# Redesigning a Minibinder Against an HsdR N-Terminal Domain Protein, One Mutant at a Time

The target is a Type I restriction enzyme HsdR N-terminal domain-containing protein from Bacteroidota.

Target sequence: MQKLNLPEYGFRVKVNPAGRFVLDIFRRKYVLFTPEEEVRQRFAWFLAREMGYPASLMMTEQSLKLNEMTWRCDILVHKPAGFPAVLVECKAPGVRITRETFDQVARYNLVFRVRYLMVTNGLSHYCCRVDFGLQKVVFLEEIPSYDSLE

Starting minibinder: MSKKTKKNIKKYKKFMEEAEEVVKLFKEAGFSDEELLEVAAYLSKQFQEKGINFKKLKKKAKKRVKKYADNKNKKSVVEFVKKLLEE

Co-folded model of the target and the binder:
Amino acid sequence: MQKLNLPEYGFRVKVNPAGRFVLDIFRRKYVLFTPEEEVRQRFAWFLAREMGYPASLMMTEQSLKLNEMTWRCDILVHKPAGFPAVLVECKAPGVRITRETFDQVARYNLVFRVRYLMVTNGLSHYCCRVDFGLQKVVFLEEIPSYDSLE
Amino acid sequence: MSKKTKKNIKKYKKFMEEAEEVVKLFKEAGFSDEELLEVAAYLSKQFQEKGINFKKLKKKAKKRVKKYADNKNKKSVVEFVKKLLEE
């Protein structure tokens, strides 16, 4: 695996004939340990351990299935009142993040309608704030702390 | 986690489940992936703004979506769903 720009968090990994699996503490089950899954797990822990995001308000792998398309949210974060606030899309480290990446996340946000969108490939991490009234987004210089979320 | 926080998280999850059931009716009627997205997005907006009576919406959609799909001069899926919600 490529070296990521995220801390290692000592994940529990098990190996069996079906493959390598990592314990997802947010879903409380073992999931297939792919490069993208490693990014998802490390970024979720980064938010929780470093940026003050309450783990109890974070959910991984939320999705809505439409035909053969799946609208998914890799990490969904809620405000203390219980409303969705942050949508995170995780890519494998070999995937470059482009404007098209954000257009895709914005399409998911047509359904989730959160105020903050994040995209990471484990090497670069981006965040923008969405203003639905003005129909515009503002890119932030860094991933915001939980307490700074509007 | 407070009781209100748990209630709101559960309410949002229920919305996702109900919206998926409605969208499935359009899928079964042969609408495109883009049209399914338009329905889901509109439902999400309405849910956040006004709430949705999904039981009533599903009943109306089950009755009418096939005829709507077969109309070669049909209005957009969003206009169709809006009308179902207004009735």

No laboratory measurement of binding stands behind this account; the structures and the outcomes alike are computed predictions.

## 1. K75→M

The first mutant carried one swap, K75→M, in a loop of the binder. K75 had no lasting contact with the target, so the change traded a charged side chain for an oily one away from the interface.

The swap was expected to make little difference, and the starting design remained the working design. M75 found no steady partner on the target either. With nothing touched before or after, there was probably little for the new side chain to alter.

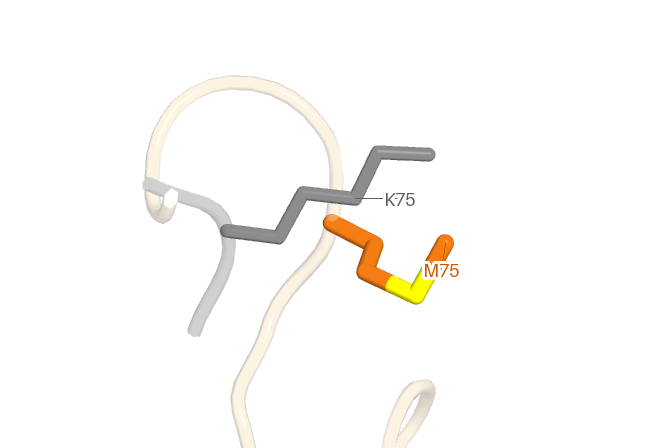
Close-up of K75→M, with the old side chain in gray and the new one in orange; no target residue (these would be blue) is close enough to be drawn. In every panel, a dashed line is a polar contact in that particular model; some don't hold up in repeat predictions, and the text doesn't count them.

## 2. A19→L

This mutant changed A19→L in the binder's helix 1. The alanine, a single methyl group, made no steady contact with the target.

The swap was expected to help, so A19→L was carried forward into the working design. L19 now lightly touched the target's L64 and V111. Both are nonpolar, and the likely reason for the gain is that a larger nonpolar side chain could reach them where alanine could not. The contact was slight, so it may not be the whole story.

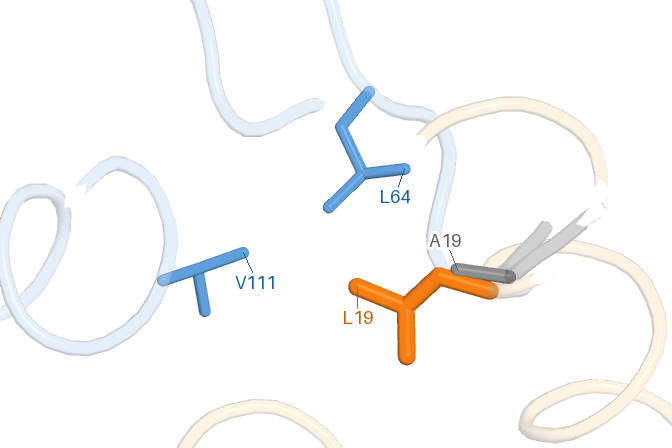
Close-up of A19→L beside the target's L64 and V111.

## 3. S44→D

Here the swap was S44→D, in the binder's helix 2. The side chain of S44 hydrogen-bonded to the backbone of the target's V111, and the residue also lay against V111 and R113.

The mutant was expected to hurt badly, and the working design kept its serine. The prediction did not settle on a trustworthy placement for the mutant, so no new contacts can be read from it. The negative charge might have been thought to suit the target's R113, yet that did not rescue the design. A plausible reading is that this spot favors a small, uncharged polar group.

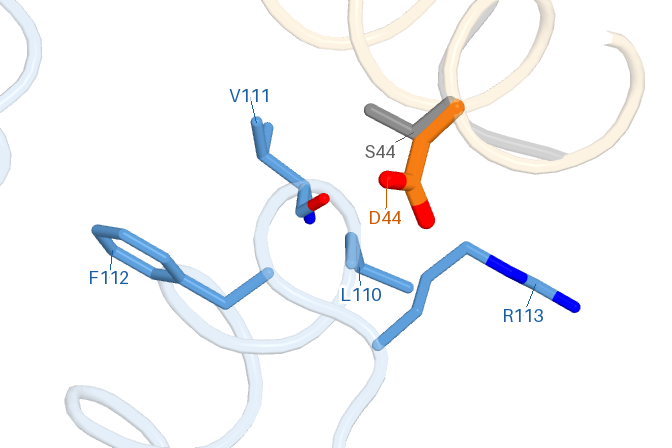
Close-up of S44→D, with the mutant laid onto the earlier design's pose, near the target's L110, V111, F112 and R113.

## 4. N8→V

The next swap was N8→V in helix 1 of the binder. The side chain of N8 hydrogen-bonded to the backbone of the target's A81, and the residue rested on G82 and F83.

The swap was expected to leave binding about where it was, and it was not kept. V8 gave up the hydrogen bond but settled against the target's L57, H78 and G82. Its neighbors adjusted too: the binder's T5 exchanged its hydrogen bond to the backbone of P80 for one to S56, and both T5 and I9 met L57. New nonpolar contact probably made up for the lost polar one.

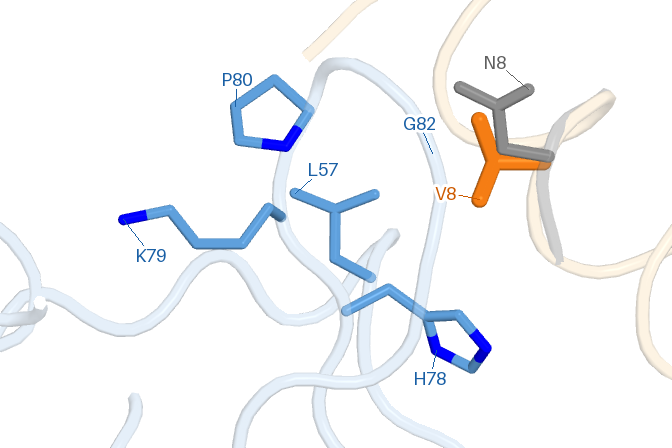
Close-up of N8→V, with the old binder laid onto the new pose, near the target's L57, H78, K79, P80 and G82.

## 5. E20→V + K27→R + S44→Q

This mutant combined three swaps: E20→V and K27→R in helix 1, and S44→Q in helix 2. Beforehand, E20 lay against the target's L64, K27 against N67, and S44 held its hydrogen bond to the backbone of V111 while touching V111 and R113.

Together the swaps were expected to hurt badly, and none was carried forward. The whole binder shifted on the target. V20 met L66 and V111, R27 only grazed L110, and Q44 hydrogen-bonded to R113 but lost V111. At the other end of the site, the binder's N8 let go of G82 and F83. Losing the serine's hydrogen bond may have contributed, but nothing here separates the three swaps.

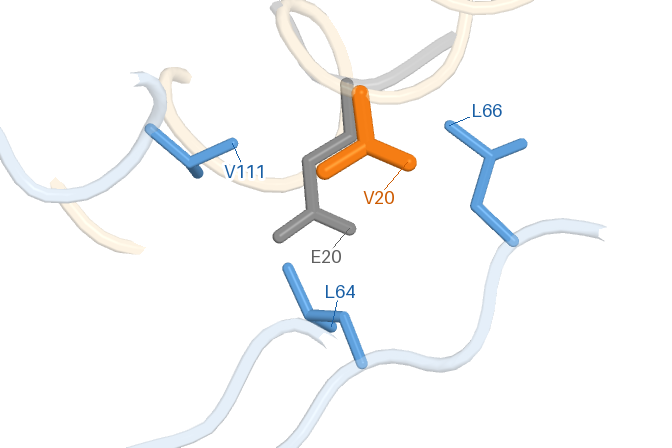
Close-up of E20→V, with the old binder laid onto the new pose, near the target's L64, L66 and V111.

## 6. M16→R

The single swap was M16→R, in the middle of helix 1. M16 had been nestled against the target's L64 and F112, two hydrophobic residues.

Despite the loss of an oily side chain, this mutant was expected to help, and M16→R joined A19→L in the working design. R16 left L64 but stayed on F112, and elsewhere the binder's K27 gained a hydrogen bond to the target's N67. Arginine is long and flat-ended, and positively charged groups often sit well against aromatic rings, which may be why it suited F112.

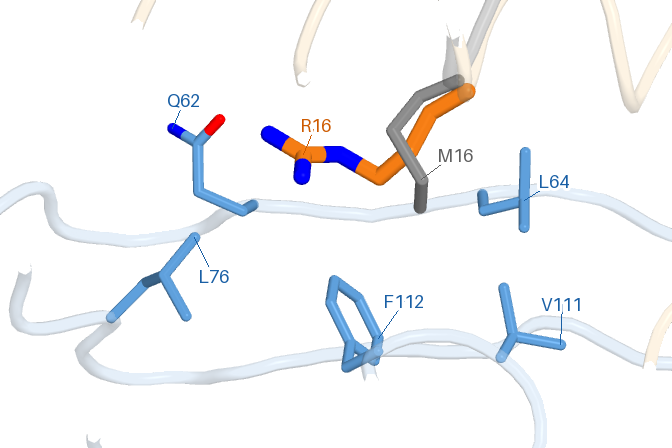
Close-up of M16→R near the target's Q62, L64, L76, V111 and F112.

## 7. V23→E

This mutant made the swap V23→E, further along helix 1. V23 packed against the target's L66, one nonpolar side chain on another.

The swap was expected to hurt, so valine stayed. E23 was not short of contacts: it touched L66 and N67, and its side chain hydrogen-bonded to the backbone of N67. The likely trouble is that a charged group had been placed against the oily L66, at a cost the new hydrogen bond did not repay.

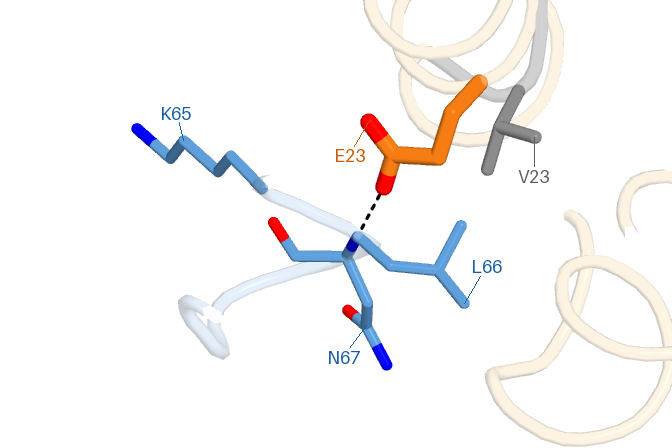
Close-up of V23→E near the target's K65, L66 and N67.

## 8. K45→L

The swap here was K45→L in helix 2. K45 lay beside the target's R113, so two positive charges were neighbors.

Removing one of them was expected to change little, and the working design kept K45. L45 still touched R113 and nothing more. Since the contact was the same, this position probably has only a modest say in binding.

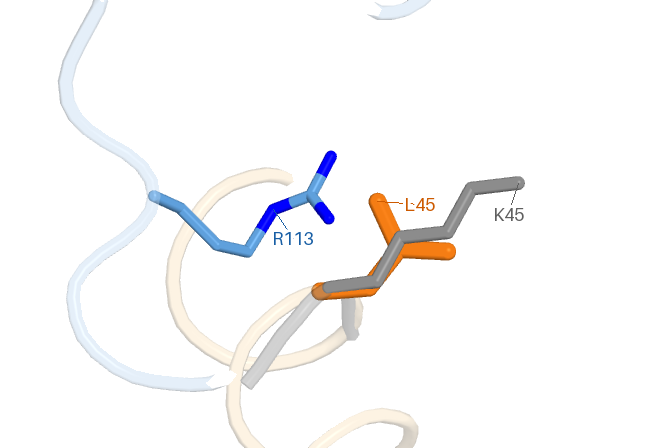
Close-up of K45→L beside the target's R113.

## 9. K45→Q

The same position was then given a polar, uncharged side chain, K45→Q. In the working design, K45 was still the lysine resting on the target's R113.

Again the result was expected to be much the same, and the swap was set aside. Q45 also lay against R113. Charged, oily and neutral polar side chains all made this contact, which suggests that the spot is tolerant.

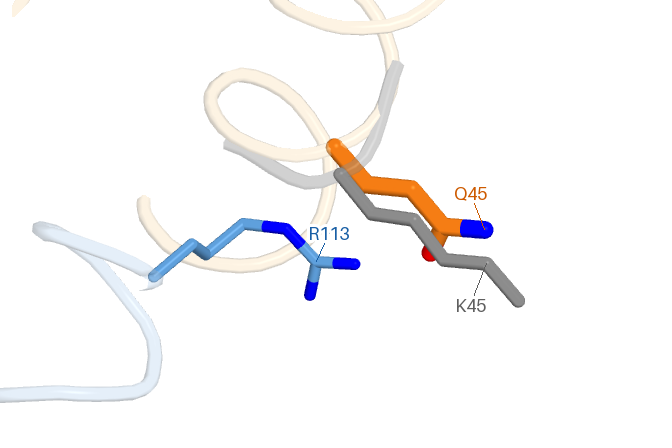
Close-up of K45→Q beside the target's R113.

## 10. D70→E

This swap, D70→E, fell in helix 3 of the binder. D70 had no steady contact with the target.

It was expected to make no real difference, and D70 was retained. E70 did not touch the target either. The swap kept the negative charge and added only a little length, so a flat result is unsurprising.

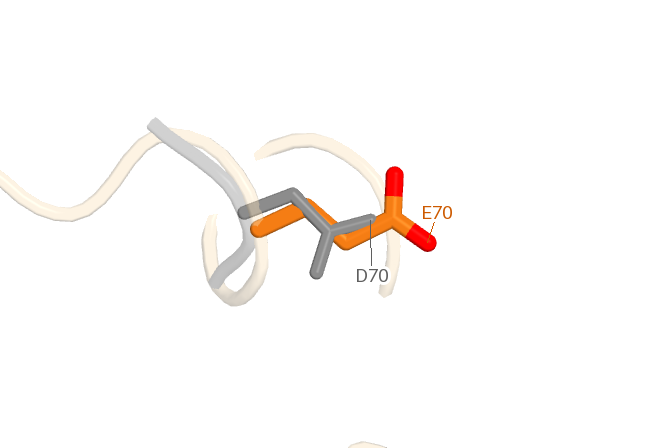
Close-up of D70→E, with no target residue close enough to be drawn.

## 11. I9→Q + K13→T + E20→I

Three swaps in helix 1 were made together: I9→Q, K13→T and E20→I. I9 had packed on the target's H78 and G82, and K13 on M59. E20 had touched L64, while its side chain hydrogen-bonded to the backbone of K65.

The combination was expected to hurt, and the working design was unchanged. Q9 kept both of its neighbors, T13 lost its hold on the target, and I20 kept L64 without the hydrogen bond. Around the target's N67, hydrogen bonds from the binder's K27 and D33 also disappeared, as did the contact from L36. The shorter T13 and the nonpolar I20 each gave up something, but their shares cannot be told apart.

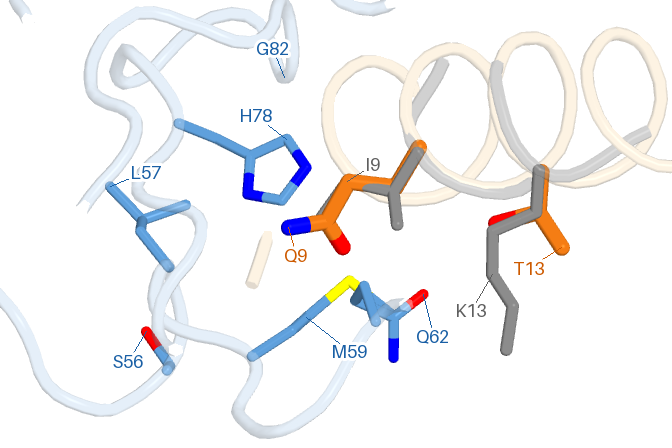
Close-up of I9→Q and K13→T near the target's S56, L57, M59, Q62, H78 and G82.

## 12. N8→Y + Y12→I + K27→L

This mutant also changed helix 1 in three places: N8→Y, Y12→I and K27→L. N8 had its hydrogen bond to the backbone of the target's A81 and touched G82 and F83. Y12 lay on F83 and P84, and K27 both touched and hydrogen-bonded to N67.

The set was expected to hurt badly, and all three swaps were dropped. Y8 stayed on G82 and F83 without the hydrogen bond, I12 kept P84 but lost F83, and L27 kept only the packing with N67. The binder's M1 did pick up L57. Losing an aromatic ring beside F83 is one possible cause, though the swaps were never separated.

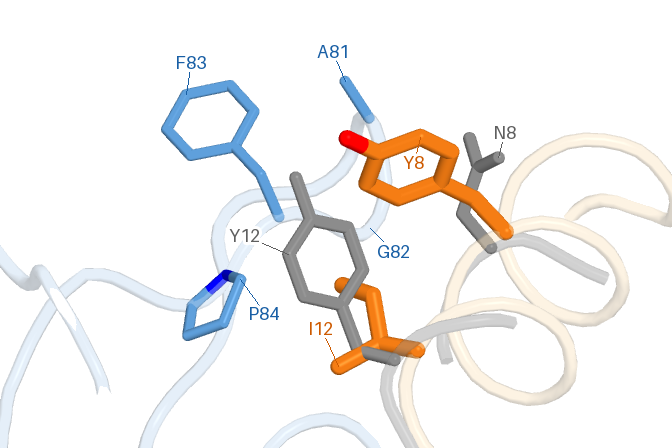
Close-up of N8→Y and Y12→I near the target's A81, G82, F83 and P84.

## 13. R16→Q + E20→A + L37→V

Two swaps in helix 1, R16→Q and E20→A, were joined by L37→V in helix 2. R16 had lain on the target's F112. E20 had touched L64 and hydrogen-bonded to the backbone of K65, and L37 had packed on W71 and L110.

This mutant was expected to hurt, and the working design stood. Q16 turned up on L64 instead of F112, A20 merely grazed L64, K65 and L66, and V37 met M69 and W71 but no longer reached L110. The binder's K27 also lost its hydrogen bond to N67. All three new side chains are smaller, which may have thinned the contact, but no one swap can be blamed.

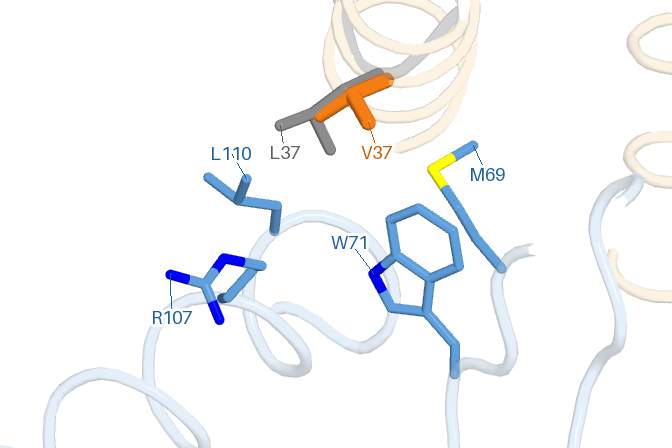
Close-up of L37→V near the target's M69, W71, R107 and L110.

## 14. K62→R

The swap K62→R was in helix 3 of the binder, where K62 had no steady contact with the target. It exchanged one positive side chain for another.

Little change was expected, and lysine was kept. R62 did not touch the target. The binder's K27 did lose its hydrogen bond to the target's N67, a shift that the contacts at position 62 do not explain. The flat outcome hints that this hydrogen bond was worth little.

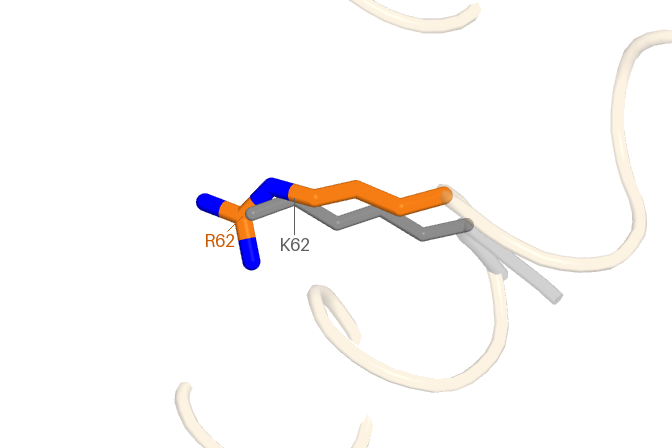
Close-up of K62→R, with no target residue close enough to be drawn.

## 15. T5→G + R16→Y + E20→D

Helix 1 took three more swaps: T5→G, R16→Y and E20→D. The side chain of T5 had hydrogen-bonded to the backbone of the target's P80, and the residue had touched A81. R16 was on F112, and E20 was on L64 with its hydrogen bond to the backbone of K65.

The mutant was expected to perform about as well as the working design, which was left as it was. G5 only skimmed P80, A81 and G82, and D20 only skimmed L66 and N67, but Y16 held on to F112. An aromatic side chain against F112 may have offset losses elsewhere; the level result cannot show which swaps helped or hurt.

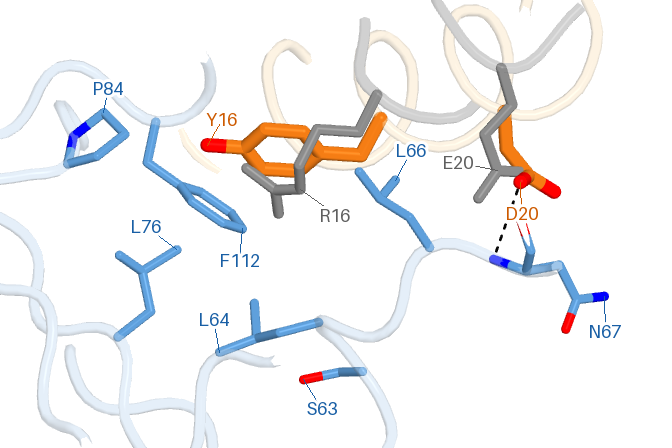
Close-up of R16→Y and E20→D near the target's S63, L64, L66, N67, L76, P84 and F112.

## 16. R16→E

This mutant tested position 16 alone, with the swap R16→E. The arginine lay against the target's F112, and the new side chain reversed its charge.

The swap was expected to hurt, and R16 stayed. E16 made only glancing contact with S63 and F112. Glutamate is shorter than arginine and negatively charged, so it probably made a poorer partner for the aromatic ring.

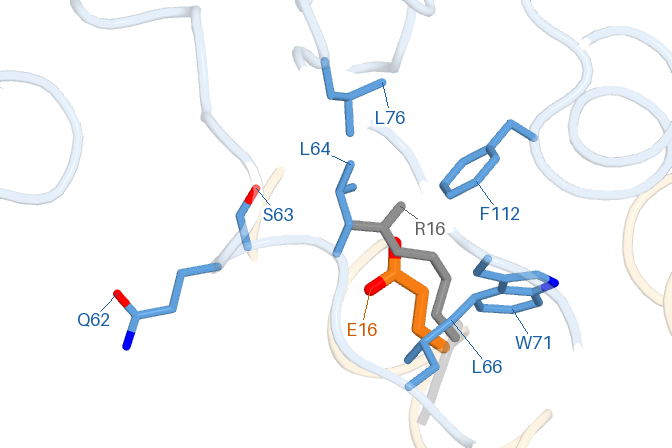
Close-up of R16→E near the target's Q62, S63, L64, L66, W71, L76 and F112.

## 17. K11→R + K27→G + K45→L

This mutant joined K11→R and K27→G in helix 1 to K45→L in helix 2. K11 had no steady target contact, K27 touched and hydrogen-bonded to the target's N67, and K45 lay on R113.

Together the swaps were expected to help, and all three entered the working design. R11 brushed F83, G27 barely met N67, and L45 stayed on R113. Elsewhere, the binder's L19 packed on V111, while L36 and L37 both reached M69. Those gains came despite lost contacts, including K13 with M59 and the hydrogen bond from D33 to N67. Removing the bulky K27 may have let the helices settle closer. K45→L had been neutral alone in this same background, but K11→R and K27→G were not separated.

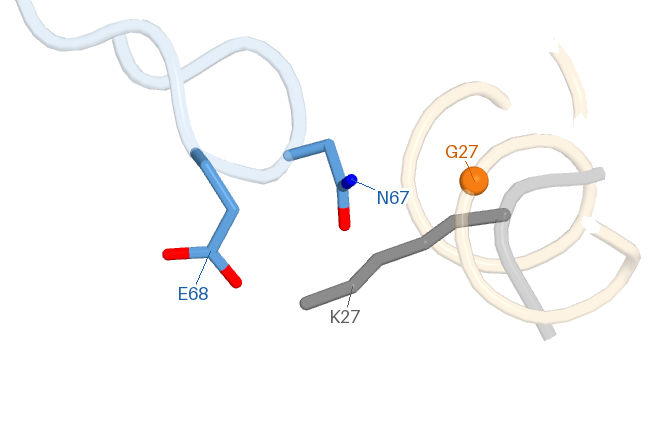
Close-up of K27→G near the target's N67 and E68.

## 18. R16→Q + K24→R + D33→K

The swaps were R16→Q and K24→R in helix 1, with D33→K in helix 2. R16 lay on the target's F112, K24 grazed N67, and D33 packed on M69.

The combination was expected to hurt badly, and the working design was kept. Q16 moved to L64, R24 still grazed N67, and K33 still touched M69. The binder's L19 lost V111, and L36 and L37 both lost M69. Those missing nonpolar contacts fit the poor outcome, but the swap responsible is not known.

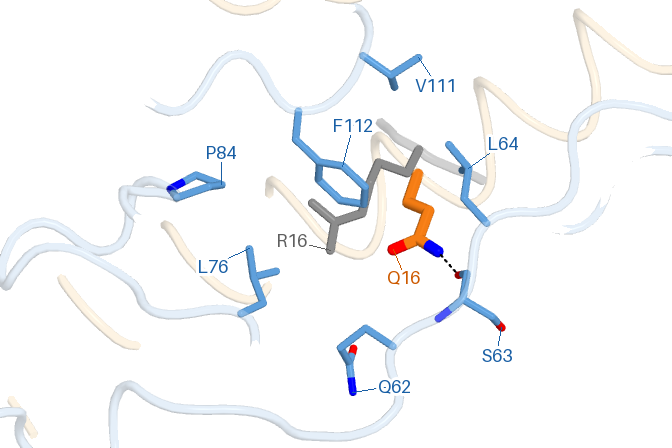
Close-up of R16→Q near the target's Q62, S63, L64, L76, P84, V111 and F112.

## The best design

The best design was the one carrying A19→L, M16→R, K11→R, K27→G and K45→L. It was expected to bind far better than the starting minibinder, and its interface was predicted with confidence.

Final sequence: MSKKTKKNIKRYKKFREELEEVVKLFGEAGFSDEELLEVAAYLSLQFQEKGINFKKLKKKAKKRVKKYADNKNKKSVVEFVKKLLEE

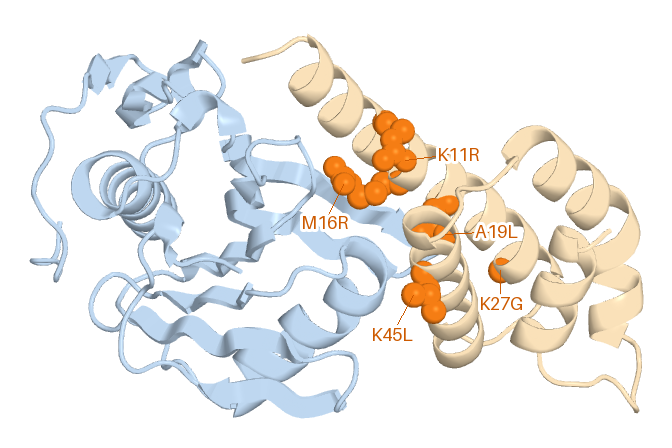
The whole final complex, with the target in pale blue, the binder in pale orange, and the side chains that differ from the start shown as orange spheres.

## What this target wants from a binder

The predictions favor two helices working side by side. On helix 1, positions 19 and 23 call for nonpolar side chains: L19 meets the target's V111, and V23 meets L66. A charge at 23 is best avoided, even if it can form a hydrogen bond. Position 16 favors arginine over methionine or glutamate against F112. Tyrosine there appeared only in a mutant that broke even, and glutamine only in combinations that fared worse.

Near the start of helix 1, T5, N8, I9 and Y12 line the stretch from M59 to P84. Position 8 accepts either a polar asparagine or a nonpolar valine. Keeping Y12 aromatic and E20 acidic is sensible but less certain, because their replacements were tested only in groups.

On helix 2, L36 and L37 supply nonpolar contact around M69, and A41 touches L110. Position 44 wants the small, polar serine, which hydrogen-bonds to the backbone of V111; aspartate is the clearest swap to avoid. Position 45 is forgiving, and Q48 adds a hydrogen bond to R113.

The hydrogen bond from K27 to N67 looks dispensable, since glycine there was part of a gain. Single swaps at 62, 70 and 75, away from the target, were expected to matter little. Effort is better spent on fitting nonpolar side chains to the target's nonpolar patches, and on keeping the few polar contacts that hold the edges.